Biochemist: Which surface of the target, an adenylate cyclase from Hyphomicrobiales, does this nanobody cover? Here are the sequences, each numbered sequentially rather than by an antibody scheme.

Target: MPFEIERKFLVAGDGWRVDADSGSIIRQAYLANTGKMSLRIRTRDSRATLTMKSAGMGISRLEFEYDIPLDHATALMELREGSIIEKRRHLLPWYGLTWEIDVFQGENDGLVVAEIELPHEDHGFPLPSWIGAEISGDPRYSNASLCKRPFSRWGEAPAGERVADPEM

Starting nanobody: QVQLVESGGGLVQAGGSLRLSCAASGSTFSRYDFGWYRQAPGKERELVAAIDTGGSPDYYADSVKGRFTISRDNAKNTVYLQMNSLKPEDTAVYYCAAFDRYSPPTYWGQGTQVTVSS

A model of the two together, with the target as the first chain:
């Protein structure tokens, strides 16, 4: 099925760590990101994929994904626009669904996002205590946007303003 | 491996009450989260109420808030759904489900019919 229905949330606590798996490392980058679609290269463990997604409204989007050779993915990553996204993805079963909890690394360090795929748009499920604000409709948190303005840069003042930035 | 048997369904007048029971056997009851689901003809199965391992309800559908109460009794290995102020739109087959946070399989009962007449 080419459609994906999911909701995204910020993670506001660490209670998920007790029950989640140990996770897998994802590296990904974008070759194109237009107003109509994105073209993504991803490696996860020893598997590499090429993914095209529509620019969607709401929580449902077209998605096409193809396996590619790992050496092709390595070469294509050099053609990327923007930065490489690095994150560890943990899986957590939840009332017949599965949370995907991404702990970002590198330029997005400090960002933790939980996603949950739904069988239909109005499917109800309990919200865990460690879930924060819903960000499904906030484009800043998309992986394509993070490649252009990483999370580490969000604390900086807008152009023309300077804010004292306490050292991490 | 848990087996679930629902009971307590039946025919009731609008405004009335029913108490559903879900008896569990075969595995450690206290390990599971539980949910009550319902499915009316031609509709998707929907989560009505859920309760965690500690006995705290953590979900009610908007359509049943204030009218339905989920609870569990670990000594009797039973989950309950108290349904008050019943409406014709509550008519459905009600299913009990058990969820293990460490394993993917969901365990389902066979269901019990609730019919609310006007």
């Amino acid at each position: 099925m080419p459609f994906e229905i999911e909701r995204k949330f910020l993670v506001a606590g660490d209670g998920w760590r007790v029950d989640a798996d140990s996770g897998s490392i994802i590296r990904q980058a974008y070759l194109a990101n237009t107003g109509k679609m994105s073209l993504r290269i991803r490696t996860r463990d020893s598997r590499a994929t090429l993914t095209m997604k529509s620019a969607g409204m709401g929580i449902s989007r077209l998605e096409f994904e193809y396996d590619i050779p790992l050496d092709h993915a390595t070469a294509l990553m050099e053609l990327r626009e923007g930065s490489i996204i690095e994150k560890r993805r943990h899986l957590l079963p939840w009332y017949g669904l599965t949370w995907e909890i991404d702990v970002f690394q590198g330029e997005n360090d400090g960002l933790v996002v939980a996603e949950i795929e739904l069988p239909h748009e109005d499917h109800g499920f309990p919200l865990p205590s460690w879930i924060g604000a819903e960000i499904s409709g906030d484009p800043r948190y998309s992986n394509a946007s993070l490649c252009k303005r990483p999370f580490s840069r969000w604390g900086e003042a807008p152009a023309g303003e300077r804010v004292a930035d306490p050292e991490m | 491996q848990v087996q679930l048997v629902e009971s307590g369904g039946g025919l009731v007048q609008a405004g009335g009450s029913l108490r559903l029971s879900c008896a569990a056997s075969g595995s450690t009851f206290s390990r599971y989260d539980f949910g009550w689901y319902r499915q009316a003809p031609g509709k998707e199965r929907e989560l009505v109420a859920a309760i965690d391992t500690g006995g705290s309800p953590d979900y009610y559908a908007d359509s049943v808030k204030g009218r339905f109460t989920i609870s569990r009794d670990n000594a009797k290995n039973t989950v309950y759904l108290q349904m008050n102020s019943l409406k014709p739109e509550d008519t459905a087959v009600y299913y009990c489900a058990a969820f293990d946070r460490y394993s993917p399989p969901t365990y389902w009962g066979q269901g019990t019919q609730v019919t609310v007449s006007s």

Structural biologist: It covers a patch made of a helix carrying Val18 and Asp19, a strand and loop from Leu92 to Gly96, and a loop including His120 and Gly124 to Pro126. These structures and binding effects, however plausible, are computed rather than measured.

Biochemist: I claim that changing the binder's Phe99 to Thr improves binding. Agree or disagree?

Structural biologist: Disagree; it is predicted to bind far worse. Phe99, in CDR3, rests against the target's Tyr95 and Gly96. With threonine, no reliable binding arrangement emerges, perhaps because a small polar side chain cannot cover that surface.

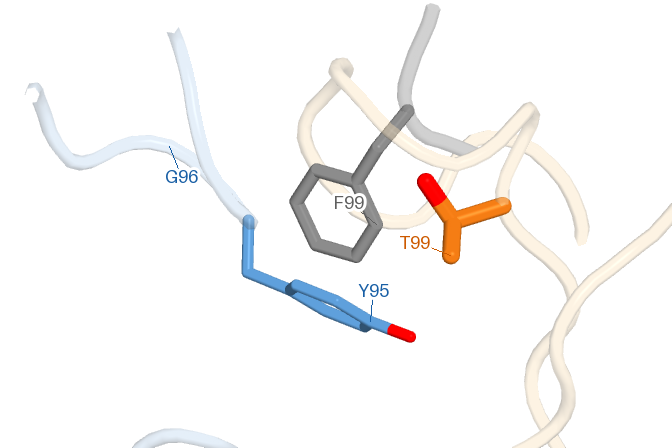
Phe99 to Thr beside Tyr95 and Gly96, with the old side chain gray, the new one orange and target residues blue. These views use one predicted model apiece and draw its polar contacts as dashes; the description keeps to bonds found in a majority of the models.

Biochemist: Does binding get worse or better with Phe34 to Met, in CDR1?

Structural biologist: Worse, the prediction says. Both side chains only graze the target's Tyr95, so the contacts don't explain it. This position usually faces a nanobody's core, where the ring may support the loop.

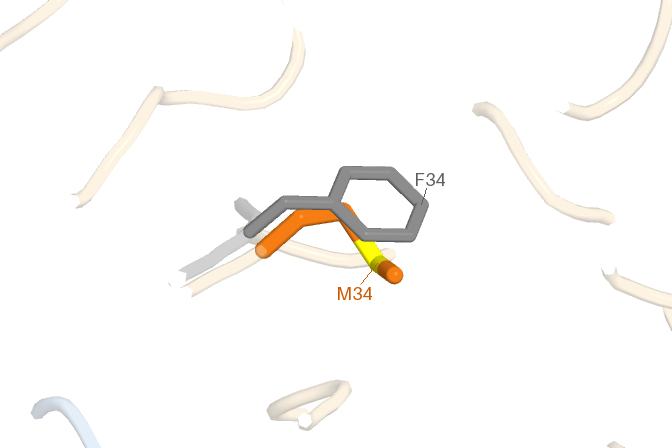
Phe34 to Met, with no target residue close enough to draw.

Biochemist: Does Phe99 to Tyr leave binding unchanged?

Structural biologist: No, predicted binding drops sharply. Tyrosine adds only a hydroxyl to the ring that meets the target's Tyr95 and Gly96, yet the nanobody finds no convincing placement. The site may lack room or a hydrogen-bond partner for that group.

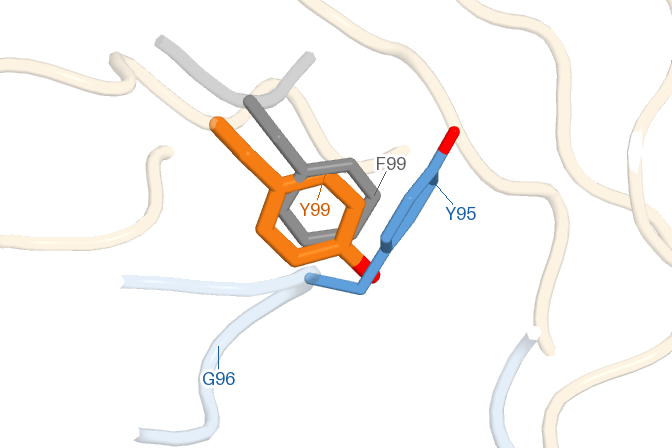
Phe99 to Tyr beside the target's Tyr95 and Gly96.

Biochemist: Is Thr53 to Arg likely to strengthen binding?

Structural biologist: Yes, it is expected to. Thr53, in CDR2, has no lasting contact with the target, whereas the long, positive arginine forms a salt bridge with the target's Asp19. That probably outweighs the accompanying loss of contact between the binder's Leu47 and the target's Pro126. This becomes the best design so far, and Arg53 carries forward.

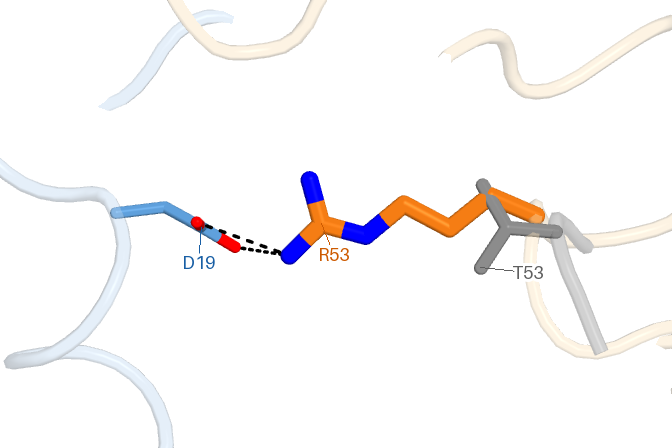
Thr53 to Arg beside the target's Asp19.

Biochemist: Before I order Phe99 to Thr with Arg53 in place, does it hurt binding?

Structural biologist: Yes, modelled binding suffers badly. The ring that lies on the target's Tyr95 and Gly96 is gone, and again no dependable complex forms. The added salt bridge apparently cannot compensate.

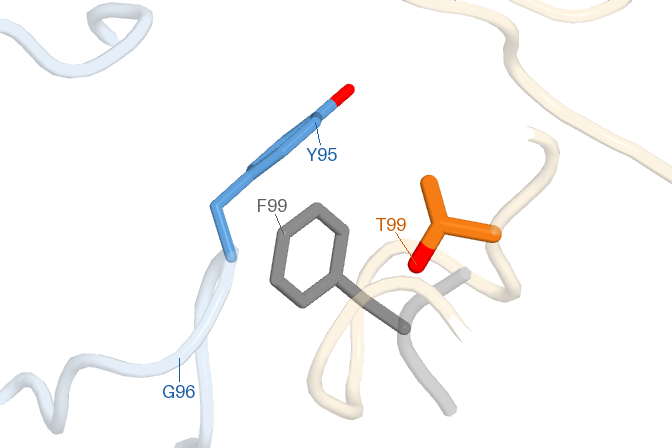
Phe99 to Thr in the Arg53 design, beside the target's Tyr95 and Gly96.

Biochemist: Compare Tyr59 to Leu with the best design so far: which binds more tightly?

Structural biologist: The best design so far, by a wide predicted margin. Tyr59, in CDR2, lies across the target's Gly124, Phe125 and Pro126. Leucine leaves the placement uncertain, suggesting that hydrophobicity alone cannot replace a broad, flat ring.

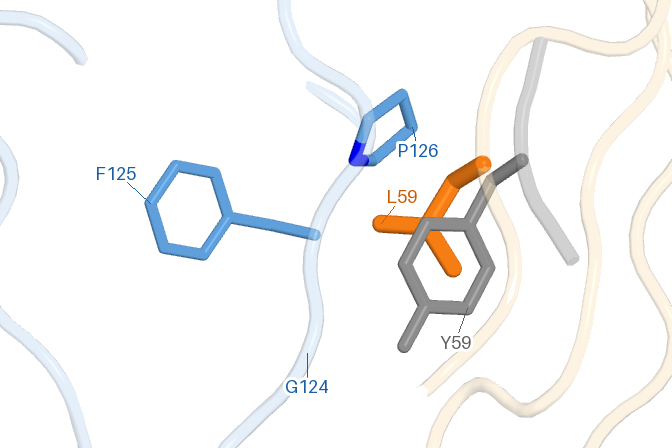
Tyr59 to Leu beside the target's Gly124, Phe125 and Pro126.

Biochemist: Suppose I say Tyr59 to Asn makes a better binder. Do you agree?

Structural biologist: I disagree; it is computed to be much weaker, with no trustworthy docking. Asparagine is polar but, like leucine, lacks the ring that covers the target's Gly124 to Pro126. Aromatic rings often stack well against proline, which may be what both variants miss.

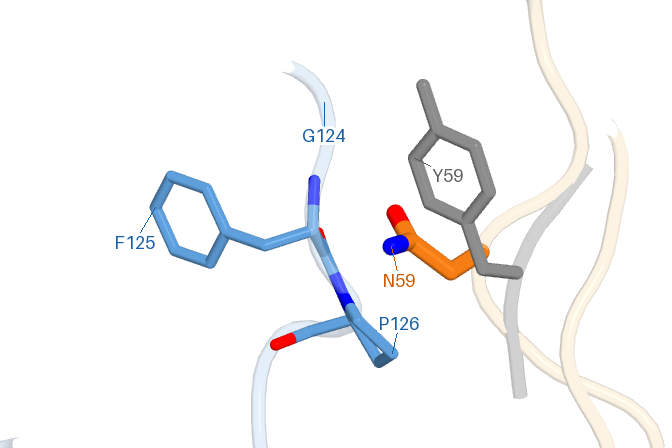
Tyr59 to Asn, laid onto the earlier design's pose, beside the target's Gly124, Phe125 and Pro126.

Biochemist: Which way does binding go with Asp58 to Tyr?

Structural biologist: Far down, in the prediction. Asp58, in CDR2, hydrogen-bonds to the target's Tyr95 and sits against Pro126. Tyrosine gives no settled complex, possibly because it cannot reproduce the short carboxylate's hydrogen bond.

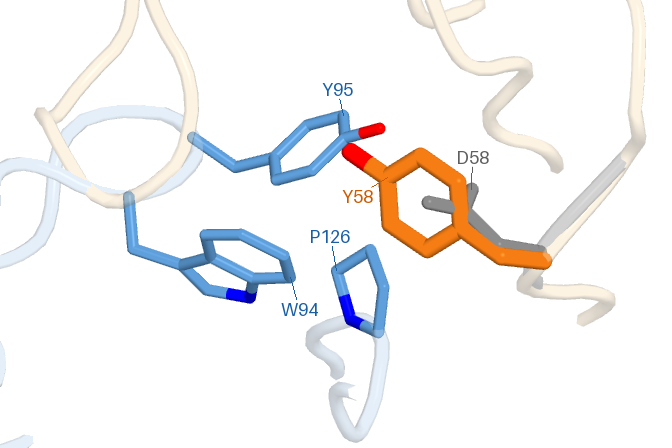
Asp58 to Tyr, laid onto the earlier design's pose, beside the target's Trp94, Tyr95 and Pro126.

Biochemist: Does binding stay the same with Phe99 to Gly?

Structural biologist: No, it is expected to fall steeply. Glycine leaves no side chain to meet the target's Tyr95 and Gly96, and may also loosen CDR3. The nanobody's position becomes unreliable.

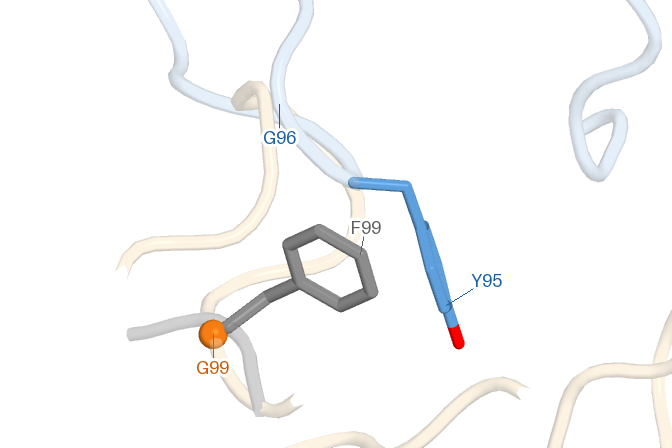
Phe99 to Gly, laid onto the earlier design's pose, beside the target's Tyr95 and Gly96.

Biochemist: Would Ile51 to Trp, in CDR2, strengthen binding?

Structural biologist: No, it is predicted to weaken it greatly. Either residue merely brushes the target's Tyr95. The binder's Leu47 regains the target's Pro126, but in CDR3, Arg101 loses contact with the target's Trp94 and Tyr102 loses its hydrogen bond to Asp19. The bulky indole may disturb the loops indirectly.

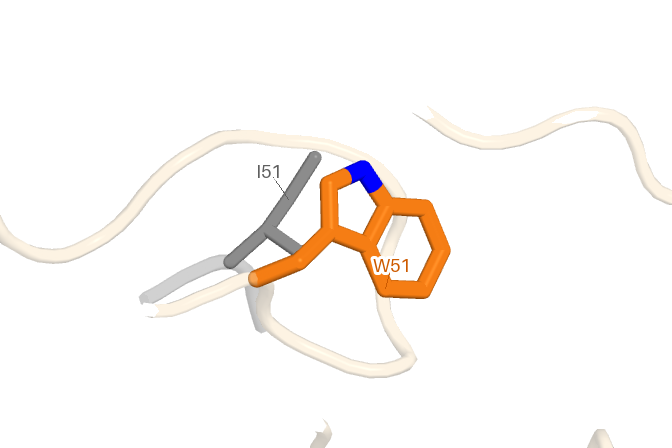
Ile51 to Trp, with no target residue close enough to draw.

Biochemist: Before Asp58 to Ser goes on the order sheet, does it harm binding?

Structural biologist: Yes, severely, as modelled. Position 58 trades its contacts with the target's Tyr95 and Pro126 for a backbone-to-backbone hydrogen bond with Leu127, and the nanobody shifts. Its Asp33 now hydrogen-bonds to Tyr95, Leu47 meets Pro126, and Pro104 meets Gly96. However, its Ala50 leaves Tyr95, Phe99 leaves Gly96, and the Arg53 salt bridge breaks. With both serine and tyrosine faring poorly, I infer that the aspartate holds the nanobody in register.

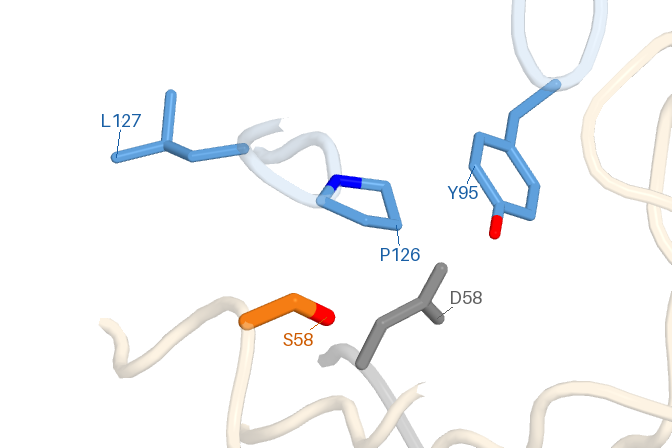
Asp58 to Ser beside the target's Tyr95, Pro126 and Leu127.

Biochemist: Which binds more tightly, the Asp33 to Pro variant or the best design so far?

Structural biologist: The prediction strongly favors the best design so far. Asp33, in CDR1, nestles against the target's Tyr95, and with proline no credible arrangement appears. Proline removes the charge and restricts the backbone; either could spoil the fit.

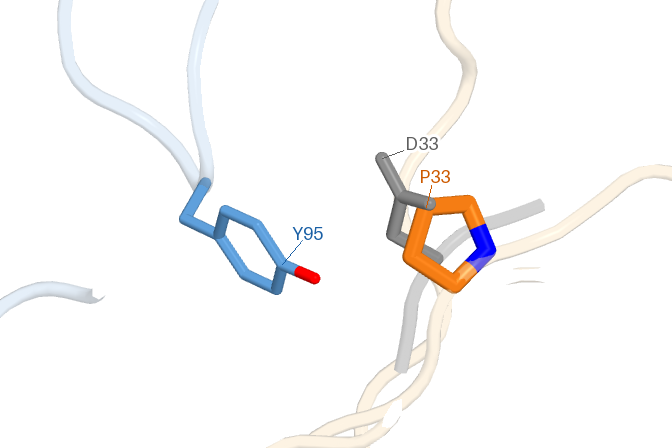
Asp33 to Pro beside the target's Tyr95.

Biochemist: My claim is that Phe99 to Ile binds better. Agree or disagree?

Structural biologist: Disagree; computed binding is far worse. Isoleucine is hydrophobic, but branched where phenylalanine is flat, and the placement is again doubtful. Taken with threonine, tyrosine and glycine, this suggests that the target's Tyr95 and Gly96 suit a plain phenyl ring specifically.

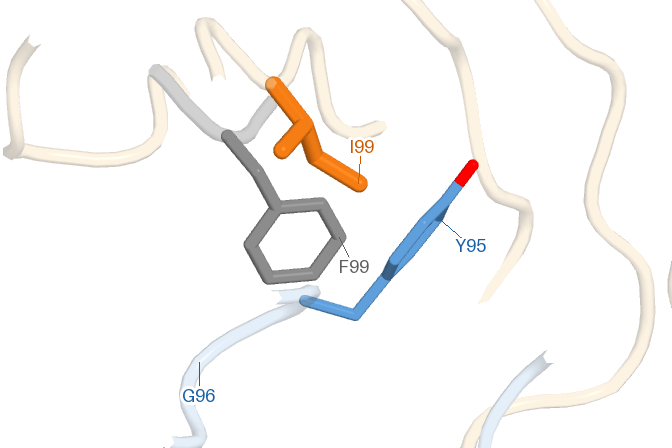
Phe99 to Ile beside the target's Tyr95 and Gly96.

Biochemist: Is binding worse or better with Tyr102 to Arg?

Structural biologist: Better, by prediction. Tyr102, in CDR3, touches and hydrogen-bonds to the target's Asp19. Arginine stays against Asp19, forms a salt bridge with it, and hydrogen-bonds to the backbone of the target's Val18. The binder's framework Glu44 also gains a hydrogen bond to the target's His120. Positive charge seems to suit this helix. This is now the best design so far, carrying Arg53 and Arg102.

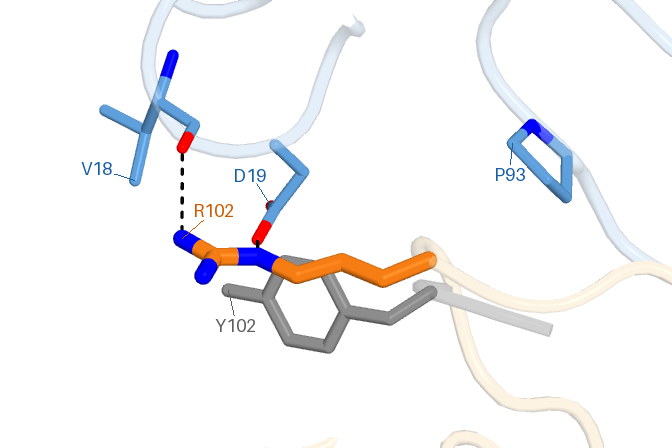
Tyr102 to Arg beside the target's Val18, Asp19 and Pro93.

Biochemist: Does Arg101 to Ile leave binding as it is?

Structural biologist: No, expected binding goes down a long way. Arg101 lies against the target's Asp19 and Trp94 and forms a salt bridge with Asp19. Isoleucine only touches Asp19, presumably lacking both the charge and the reach. The binder's Arg102 also stops packing against Asp19, and Glu44 loses its hydrogen bond to the target's His120.

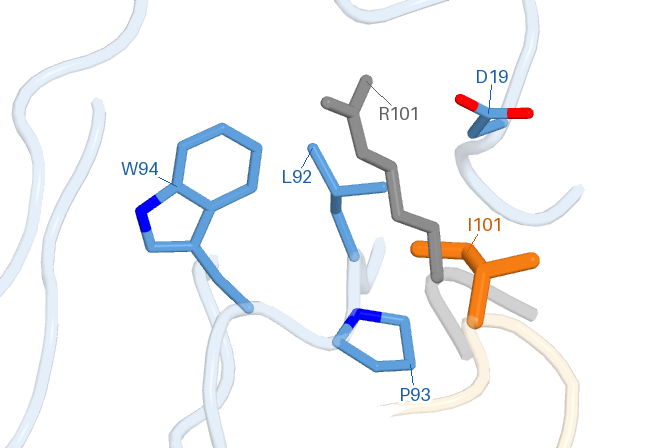
Arg101 to Ile beside the target's Asp19, Leu92, Pro93 and Trp94.

Biochemist: Is Asp33 to Tyr likely to tighten binding?

Structural biologist: No, it is predicted to weaken it drastically. Aspartate sits against the target's Tyr95, while tyrosine yields no reliable complex. Since proline fares similarly, the aspartate's compact shape or its charge may matter, though the contacts don't say which.

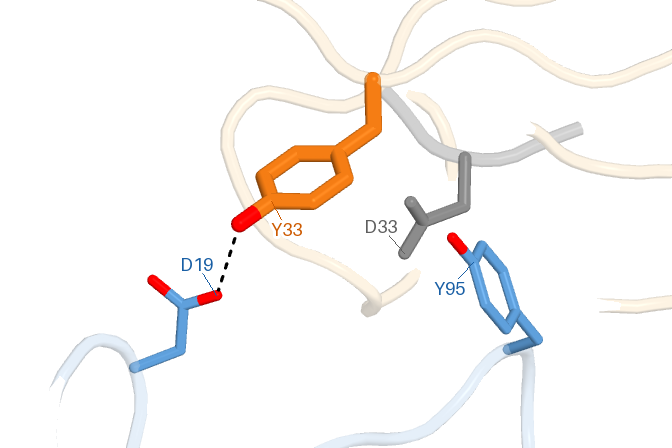
Asp33 to Tyr beside the target's Asp19 and Tyr95.

Biochemist: Which design is best overall?

Structural biologist: The one combining Thr53 to Arg and Tyr102 to Arg. It is predicted to bind far better than the starting nanobody, with a confidently modelled interface.

Its sequence is: QVQLVESGGGLVQAGGSLRLSCAASGSTFSRYDFGWYRQAPGKERELVAAIDRGGSPDYYADSVKGRFTISRDNAKNTVYLQMNSLKPEDTAVYYCAAFDRRSPPTYWGQGTQVTVSS

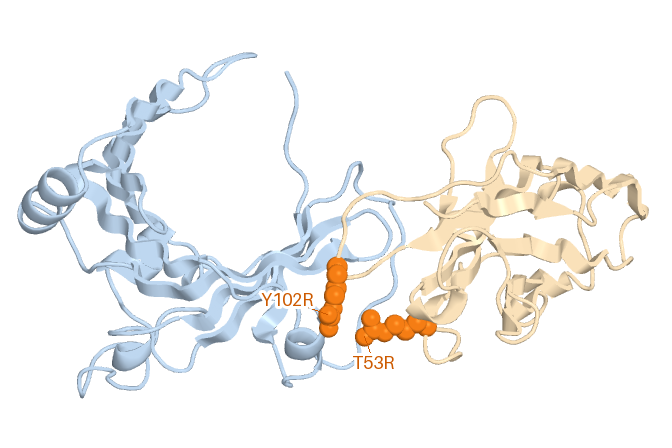
The whole final complex, with the target pale blue, the binder pale orange and the changed side chains, Arg53 and Arg102, as orange spheres.

Biochemist: What does this target want from a binder?

Structural biologist: The predictions favor long, positive side chains around the target's Asp19, supplied by the binder's Arg53, Arg101 and Arg102. They favor flat rings on the neighboring loops: the binder's Phe99 on Tyr95 and Gly96, and its Tyr59 across Gly124 to Pro126. Around the target's Tyr95 they favor keeping Asp33 and the hydrogen-bonding Asp58, with Ala50 alongside, while Glu44 meets the target's His120 at the edge.

They argue against giving up either ring, adding even a hydroxyl to Phe99, replacing either aspartate, or exchanging Arg101 for a hydrophobic residue. They also favor leaving the binder's Phe34 and Ile51 alone, since both seem to matter despite hardly reaching the target.